Biochemist: The target is 2-C-methyl-D-erythritol 2,4-cyclodiphosphate synthase, an enzyme of isoprenoid precursor synthesis, from Alphaproteobacteria.

Its sequence is MTQFVTRLGTGFDVHAFTEGDHVWLGGVKIPADRGVLAHSDGDVALHALTDALLGAIADGDIGTHFPPSDEKWRGAASDQFLAHACELVRARGGKIDHLDVTVLAEAPRIGAHREAIRQRIAEVAGVPLSSVSIKATTTEKLGFVGRAEGLAAQAAATVRFPETVHTESD

Our starting minibinder, 75 residues long, is HHHSLRERRRLLVKRAARNFFASLLLLLDGEDPEDMERIIEKIFDLQARAIDKASKELAEDFREFFEEFMREFFQ

This is the structural model for those sequences.
Amino acid sequence: MTQFVTRLGTGFDVHAFTEGDHVWLGGVKIPADRGVLAHSDGDVALHALTDALLGAIADGDIGTHFPPSDEKWRGAASDQFLAHACELVRARGGKIDHLDVTVLAEAPRIGAHREAIRQRIAEVAGVPLSSVSIKATTTEKLGFVGRAEGLAAQAAATVRFPETVHTESD
Amino acid sequence: HHHSLRERRRLLVKRAARNFFASLLLLLDGEDPEDMERIIEKIFDLQARAIDKASKELAEDFREFFEEFMREFFQ
């Protein structure tokens, strides 16, 4: 008899600010008075989600699958990382039930972009819009986020996996 | 050493809560402990509410372990 077991994967990512006029968050380009220092587009939300999904399958992290030393990832859109992680989850028989991201930043504000971000994540991950949640909060001027030195994201991925149970009594 | 499905789920949730707690400690390193505790609790509550949308059972376990880590670190 096959049952589903739920796993909760988590992810966390940070990037320093640099000169620029936009940031990528959740696959959406958001105007800002700075950019993000990264080998990819620096999308902390998609990176955290990618790590959460990889964590749910116990298969390394974003650096293992998308090494910064690999030239093909220079400037790459982070939706490719998320899409790959979702593919790996499904290849192992997993079903993605919920994706959640908390953006930790003093700026930029994401409120006006919240629905676009949810829609983009749902599209890339191949899940219903109702399965995607995004929130943002400040750290009330504390830490490097509060000093406006960078931004961070935390993510959770709720995934179901089939578990083969012995047919005889336990 | 054989774990039930519930025990295995709780072990995974505890690991997740520990990872979130550790990440928040790193993010706020060097700040006043009372300020750290307040902000970590705020962010934890946002995360727990998000998990609750997927599973009340996961969220209950997550809250239990996060509160345990909060007590151990700040008490």
């Amino acid at each position: 008899m096959t049952q589903f077991v739920t796993r909760l994967g988590t992810g966390f990512d940070v990037h320093a600010f640099t000169e620029g006029d936009h940031v990528w968050l959740g696959g959406v380009k958001i105007p800002a008075d700075r950019g993000v220092l990264a080998h990819s587009d620096g999308d902390v939300a998609l990176h955290a989600l990618t790590d959460a999904l990889l964590g749910a399958i116990a298969d390394g992290d974003i650096g293992t699958h998308f090494p910064p030393s690999d030239e093909k990832w220079r400037g790459a859109a982070s939706d490719q990382f998320l899409a790959h992680a979702c593919e790996l989850v499904r290849a192992r028989g997993g079903k993605i039930d919920h994706l959640d991201v908390t953006v930790l930043a003093e700026a930029p504000r994401i409120g006006a972009h919240r629905e676009a971000i949810r829609q983009r994540i749902a599209e890339v991950a191949g899940v219903p819009l109702s399965s995607v949640s995004i929130k943002a909060t400040t750290t009330e001027k504390l830490g490097f986020v509060g000093r406006a030195e960078g931004l961070a994201a935390q993510a959770a991925a709720t995934v179901r996996f089939p578990e083969t149970v012995h047919t005889e009594s336990d | 050493h054989h774990h039930s499905l519930r025990e295995r789920r709780r072990l995974l949730v505890k690991r997740a809560a520990r990872n979130f707690f550790a990440s928040l400690l790193l993010l706020l390193d060097g700040e006043d402990p009372e300020d750290m505790e307040r902000i970590i609790e705020k962010i934890f509550d946002l995360q727990a509410r998000a998990i609750d949308k997927a599973s009340k059972e996961l969220a209950e376990d997550f809250r239990e372990f996060f509160e345990e880590f909060m007590r151990e670190f700040f008490q």

Where does it sit?

Structural biologist: Its helices lie across the target's β-strands and reach the loop around target E140 and L142. These structures and all the binding changes are computed predictions, not observations. I'll always say when residues are the target's; the rest are the binder's.

Biochemist: Is there any binding penalty from N19→H + I39→V?

Structural biologist: None; the prediction is a gain, and this becomes the working design. In helix 1, H19 only grazes target T10, as asparagine does. In helix 2, the smaller V39 keeps isoleucine's contacts with target T139, E140 and L142. These contacts don't explain the gain.

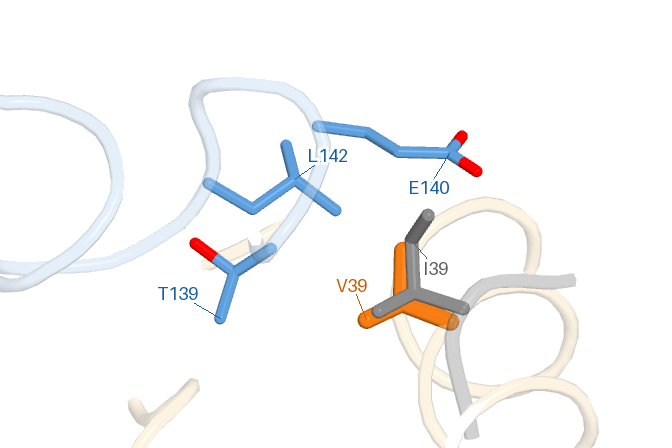
I39→V beside target T139, E140 and L142, with the old side chain gray, the new one orange and target residues blue. Dashes in these pictures mark polar contacts in a single prediction; the text counts only contacts that most of the models share.

Biochemist: Will A50→N let the binder engage more strongly?

Structural biologist: No, less strongly, by prediction. Alanine rests against target D100; asparagine adds a hydrogen bond to it and reaches target K135. That bond may not repay the cost of stripping water from a larger, polar side chain.

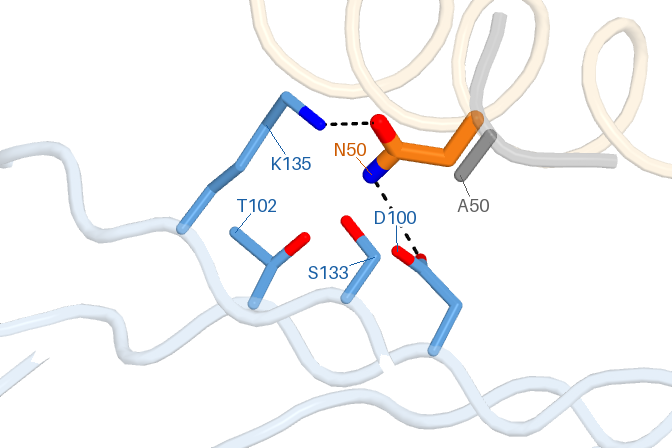
A50→N beside target D100 and K135.

Biochemist: Is R8→N + S23→Y + L27→Y + E31→W worse than the working design?

Structural biologist: Yes, predicted binding is far worse. The mutant has no reliable placement, so its contacts are unknown. It removes the charges pairing R8 with target E163 and E31 with target R147, and the tyrosines may crowd target F12.

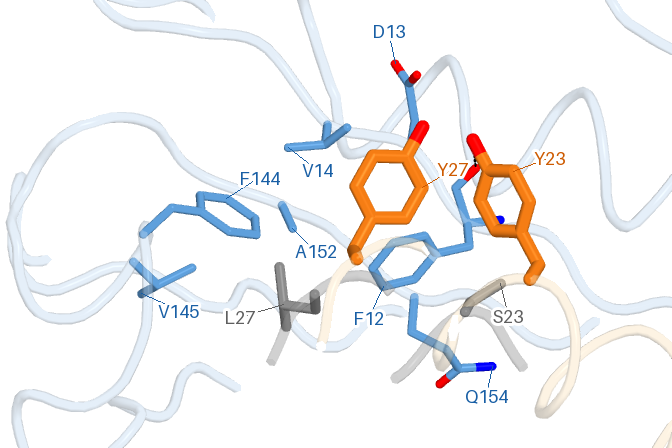
S23→Y + L27→Y near target F12, F144 and V145.

Biochemist: Should we consider V13→G + A16→I + E31→D + K42→N a downgrade?

Structural biologist: Yes, a large predicted downgrade. The shorter D31 keeps the hydrogen bond to target G143's backbone but loses the salt bridge to target R147. N42 trades lysine's salt bridge with target E140 for a hydrogen bond and lets go of target T137 and T138. I16 still meets target L8, while glycine may loosen helix 1. Any of these could contribute.

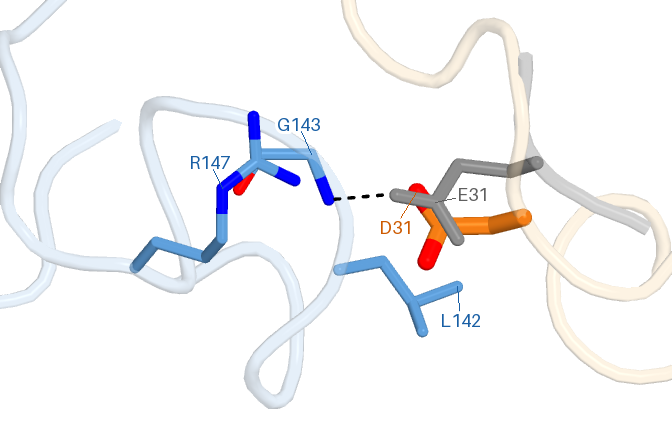
E31→D beside target L142, G143 and R147.

Biochemist: What does L28→H do to binding?

Structural biologist: It weakens predicted binding. Leucine lies against target L142, whereas histidine finds no lasting partner. Losing that hydrophobic contact apparently outweighs new packing elsewhere along helix 1.

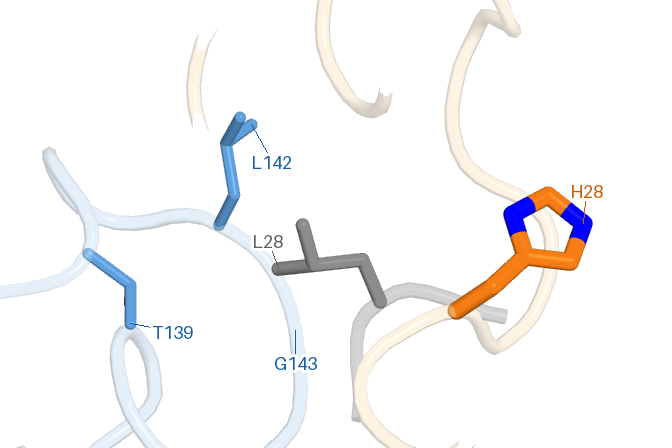
L28→H near target T139, L142 and G143.

Biochemist: How do you rate the effect of L24→Y + D35→E on affinity?

Structural biologist: Computed affinity decreases. L24 only brushes target L104, and tyrosine settles against target Q154; position 35 touches target L142 with either acid. The contacts offer no clear cause.

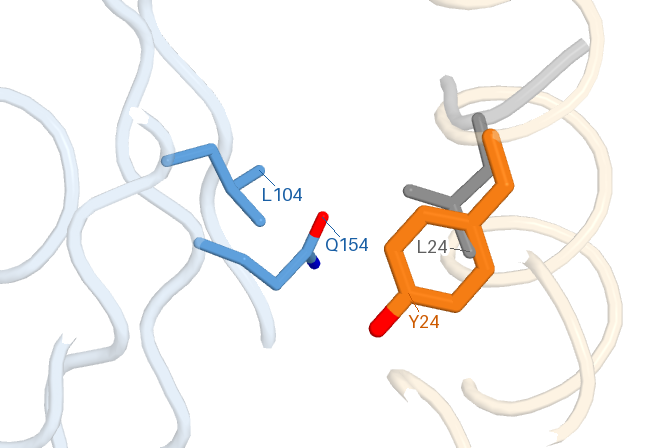
L24→Y near target L104 and Q154.

Biochemist: Does F44→H + Q47→G carry a binding penalty?

Structural biologist: Yes, a heavy one is predicted, and the binder's position becomes uncertain. Glycine cannot make Q47's hydrogen bond to target T102 and tends to destabilize helices. F44 has no consistent target contact, but might support the binder's own fold.

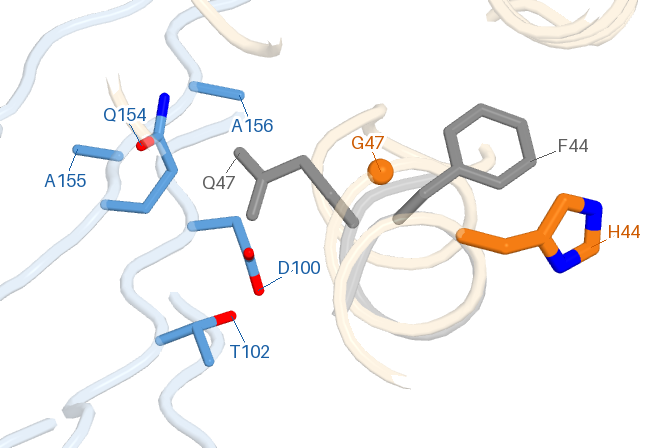
F44→H + Q47→G, overlaid on the earlier design's pose, near target D100, T102 and Q154.

Biochemist: Will V39→W give a stronger hold?

Structural biologist: No, the modelled hold is about the same, so V39 stays. Tryptophan keeps valine's partners, reaches target L104 and hydrogen-bonds to target T138's backbone. Meanwhile K42 loses its bond to that backbone, I43 leaves target L104, and L46 leaves target T137. Gains and losses seem to cancel.

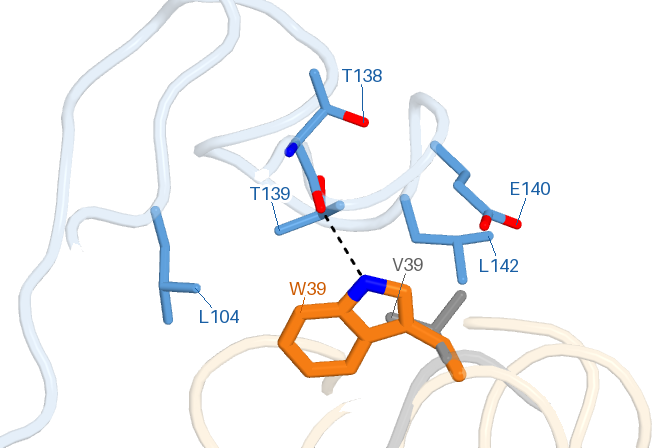
V39→W among target L104, T138, T139, E140 and L142.

Biochemist: Does L28→P + D35→E + R38→D + A54→K bind worse than the working design?

Structural biologist: Yes, far worse in the prediction, with no dependable docking arrangement. Proline could distort helix 1, and D38 puts a negative charge where arginine pairs with target E140. Lysine may also be too large for alanine's place against target H98 and T158.

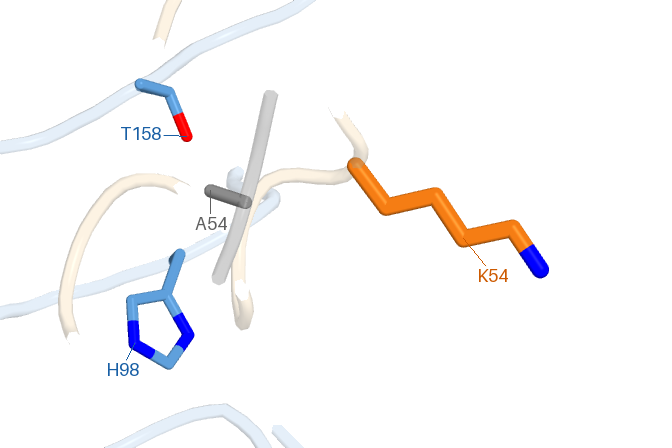
A54→K beside target H98 and T158.

Biochemist: Would you call I51→W a downgrade?

Structural biologist: No, a predicted upgrade, and it joins the working design. Tryptophan keeps isoleucine's contact with target L8, extends to target A156 and hydrogen-bonds to target D100. Its broad ring and NH group plausibly suit this mixed nonpolar and acidic patch, although A50, A54 and L58 give up some packing.

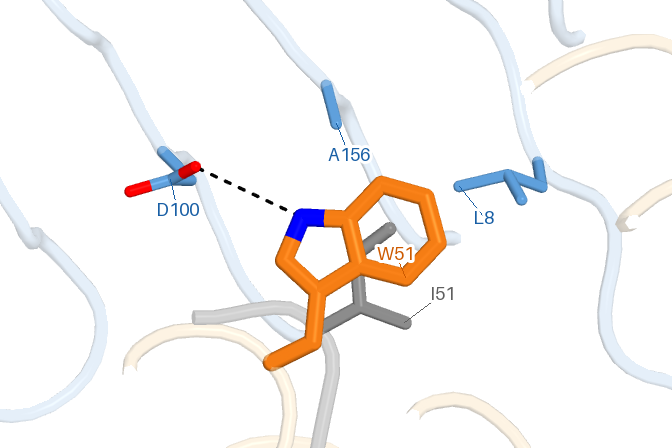
I51→W beside target L8, D100 and A156.

Biochemist: What happens to binding with H19→N + L46→M + W51→I + A54→G?

Structural biologist: It is predicted to weaken greatly. In the working design, H19 now hydrogen-bonds to target T10 and touches target G11; asparagine hardly reaches that threonine. I51 loses target A156 and D100, and G54 only skims target H98. M46 keeps leucine's partners, target K135 and T137. No single mutation can be blamed.

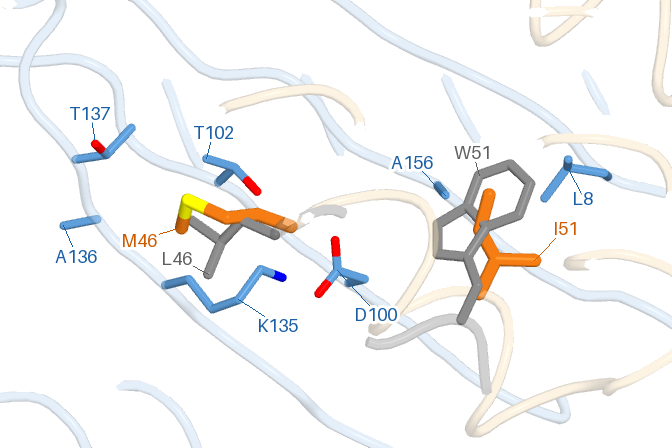
L46→M + W51→I near target L8, D100, K135 and T137.

Biochemist: Assess the effect of F20→I + L27→M + E31→F + L46→K on affinity.

Structural biologist: Expected affinity falls sharply. F31 loses glutamate's bonds to target G143 and R147. I20 loses target A155 and a backbone hydrogen bond to target Q154. K46 sits against target K135, where like charges may repel. M27 still covers target F12 and F144, so it looks the mildest change.

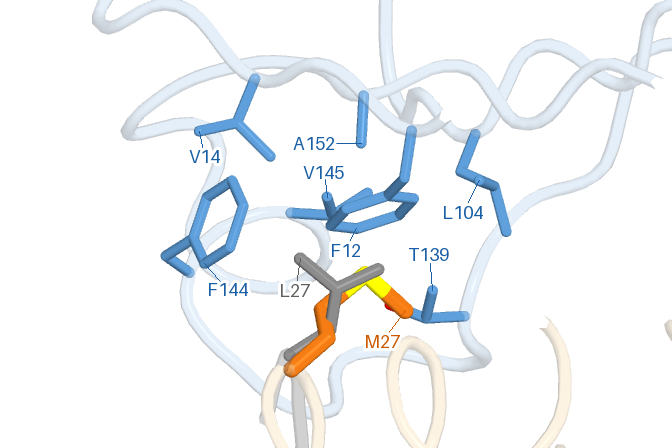
L27→M among target F12, L104, F144 and V145.

Biochemist: Any cost to binding from L24→K + I43→V + L46→F + A50→S?

Structural biologist: Yes, the prediction shows a cost. K24 gains a hydrogen bond to target Q154, S50 gains one to target K135, and F46 adds contact with target A136. But V43 largely withdraws from target L104, and K42 loses its bond to target T137. The additions may not make up for the disturbed fit.

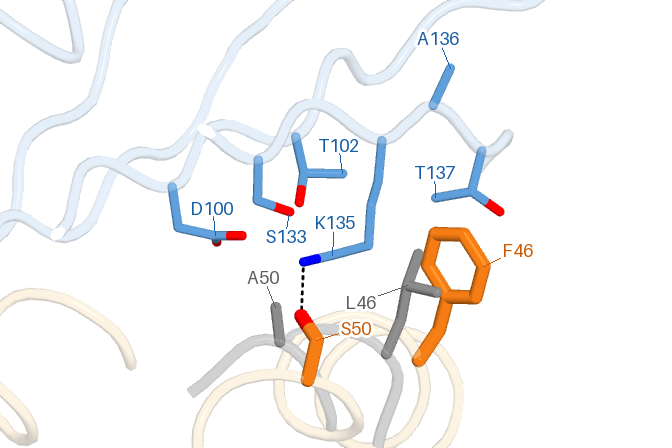
L46→F + A50→S near target K135, A136 and T137.

Biochemist: Will R9→Q + L26→F make the binder engage more tightly?

Structural biologist: No, about as tightly in the model, so neither is kept. Both original residues lack a steady target partner. Q9 brushes target T6 and F26 leans on target F12, with no evident benefit.

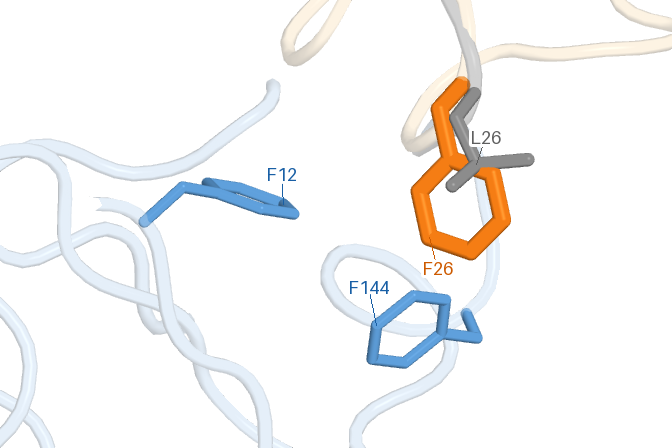
L26→F near target F12 and F144.

Biochemist: Is S4→Q + F20→Q + L27→P + L28→A a poorer binder than the working design?

Structural biologist: Yes, much poorer by prediction, and its placement can't be trusted. It replaces the hydrophobic side chains that meet target T10, F12, F144 and L142, and proline probably disrupts helix 1 as well.

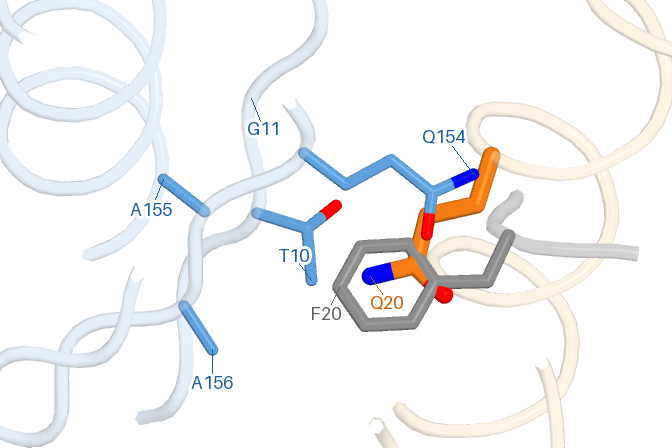
F20→Q near target T10, Q154 and A155.

Biochemist: Should L12→N + W51→I + S55→N + L58→V count as a step down?

Structural biologist: No, a predicted step up, and it becomes the working design. N12 keeps leucine's contact with target R7 and adds a hydrogen bond to target L8's backbone. V58 nestles against target T6 and L8, whereas leucine only grazes target T158. N55 makes glancing contacts. I51 gives up the bond to target D100 but retains target L8 and A156. The other mutations may compensate for losing tryptophan, though none is tested alone.

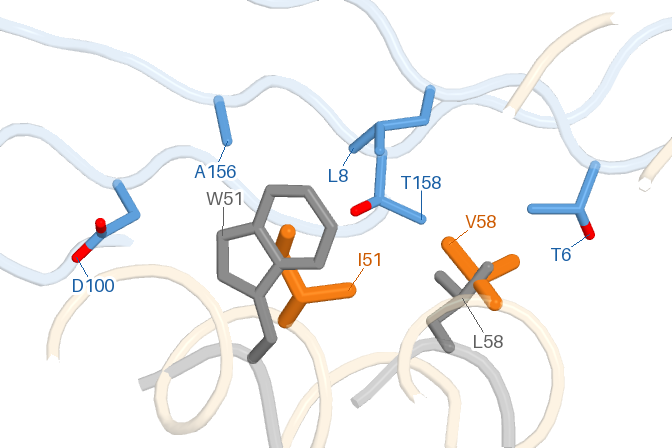
W51→I + L58→V near target T6, L8, D100 and A156.

Biochemist: Which design is best overall?

Structural biologist: That one, predicted to bind far better than the start. It carries L12→N + N19→H + I39→V + S55→N + L58→V, with position 51 back to isoleucine.

Its sequence is HHHSLRERRRLNVKRAARHFFASLLLLLDGEDPEDMERVIEKIFDLQARAIDKANKEVAEDFREFFEEFMREFFQ

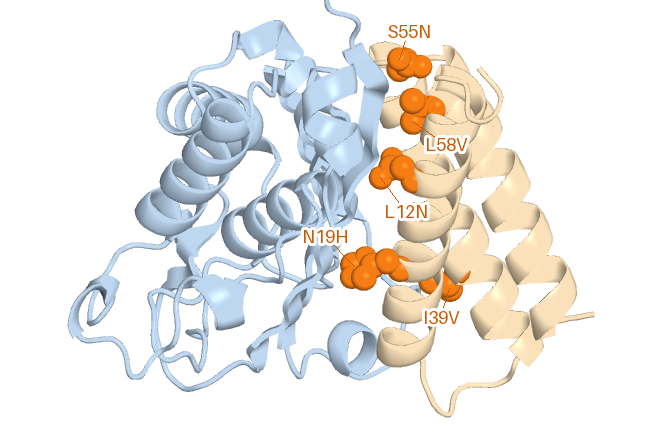
The final complex, with the target pale blue, the binder pale orange and side chains that differ from the start as orange spheres.

Biochemist: So what does this target want from a binder?

Structural biologist: The predictions favor a hydrophobic face: F20 on target T10 and Q154, L27 on target F12 and F144, L28 on target L142, I43 on target L104, and I51 and V58 on target L8. Position 39 accepts valine or tryptophan, and tryptophan at 51 helps as a single change without being essential.

Around that face, they favor long charged side chains, with E31 meeting target R147 and R38 and K42 meeting target E140. They also favor hydrogen bonds from N12 and H19 to the target strand carrying L8 and T10. Much of this is inferred from grouped mutations.

Single mutations argue for keeping leucine over histidine at 28 and small alanine over asparagine at 50. The groups suggest avoiding broken salt bridges and proline or glycine within helices. Extra contacts alone don't guarantee better predicted binding.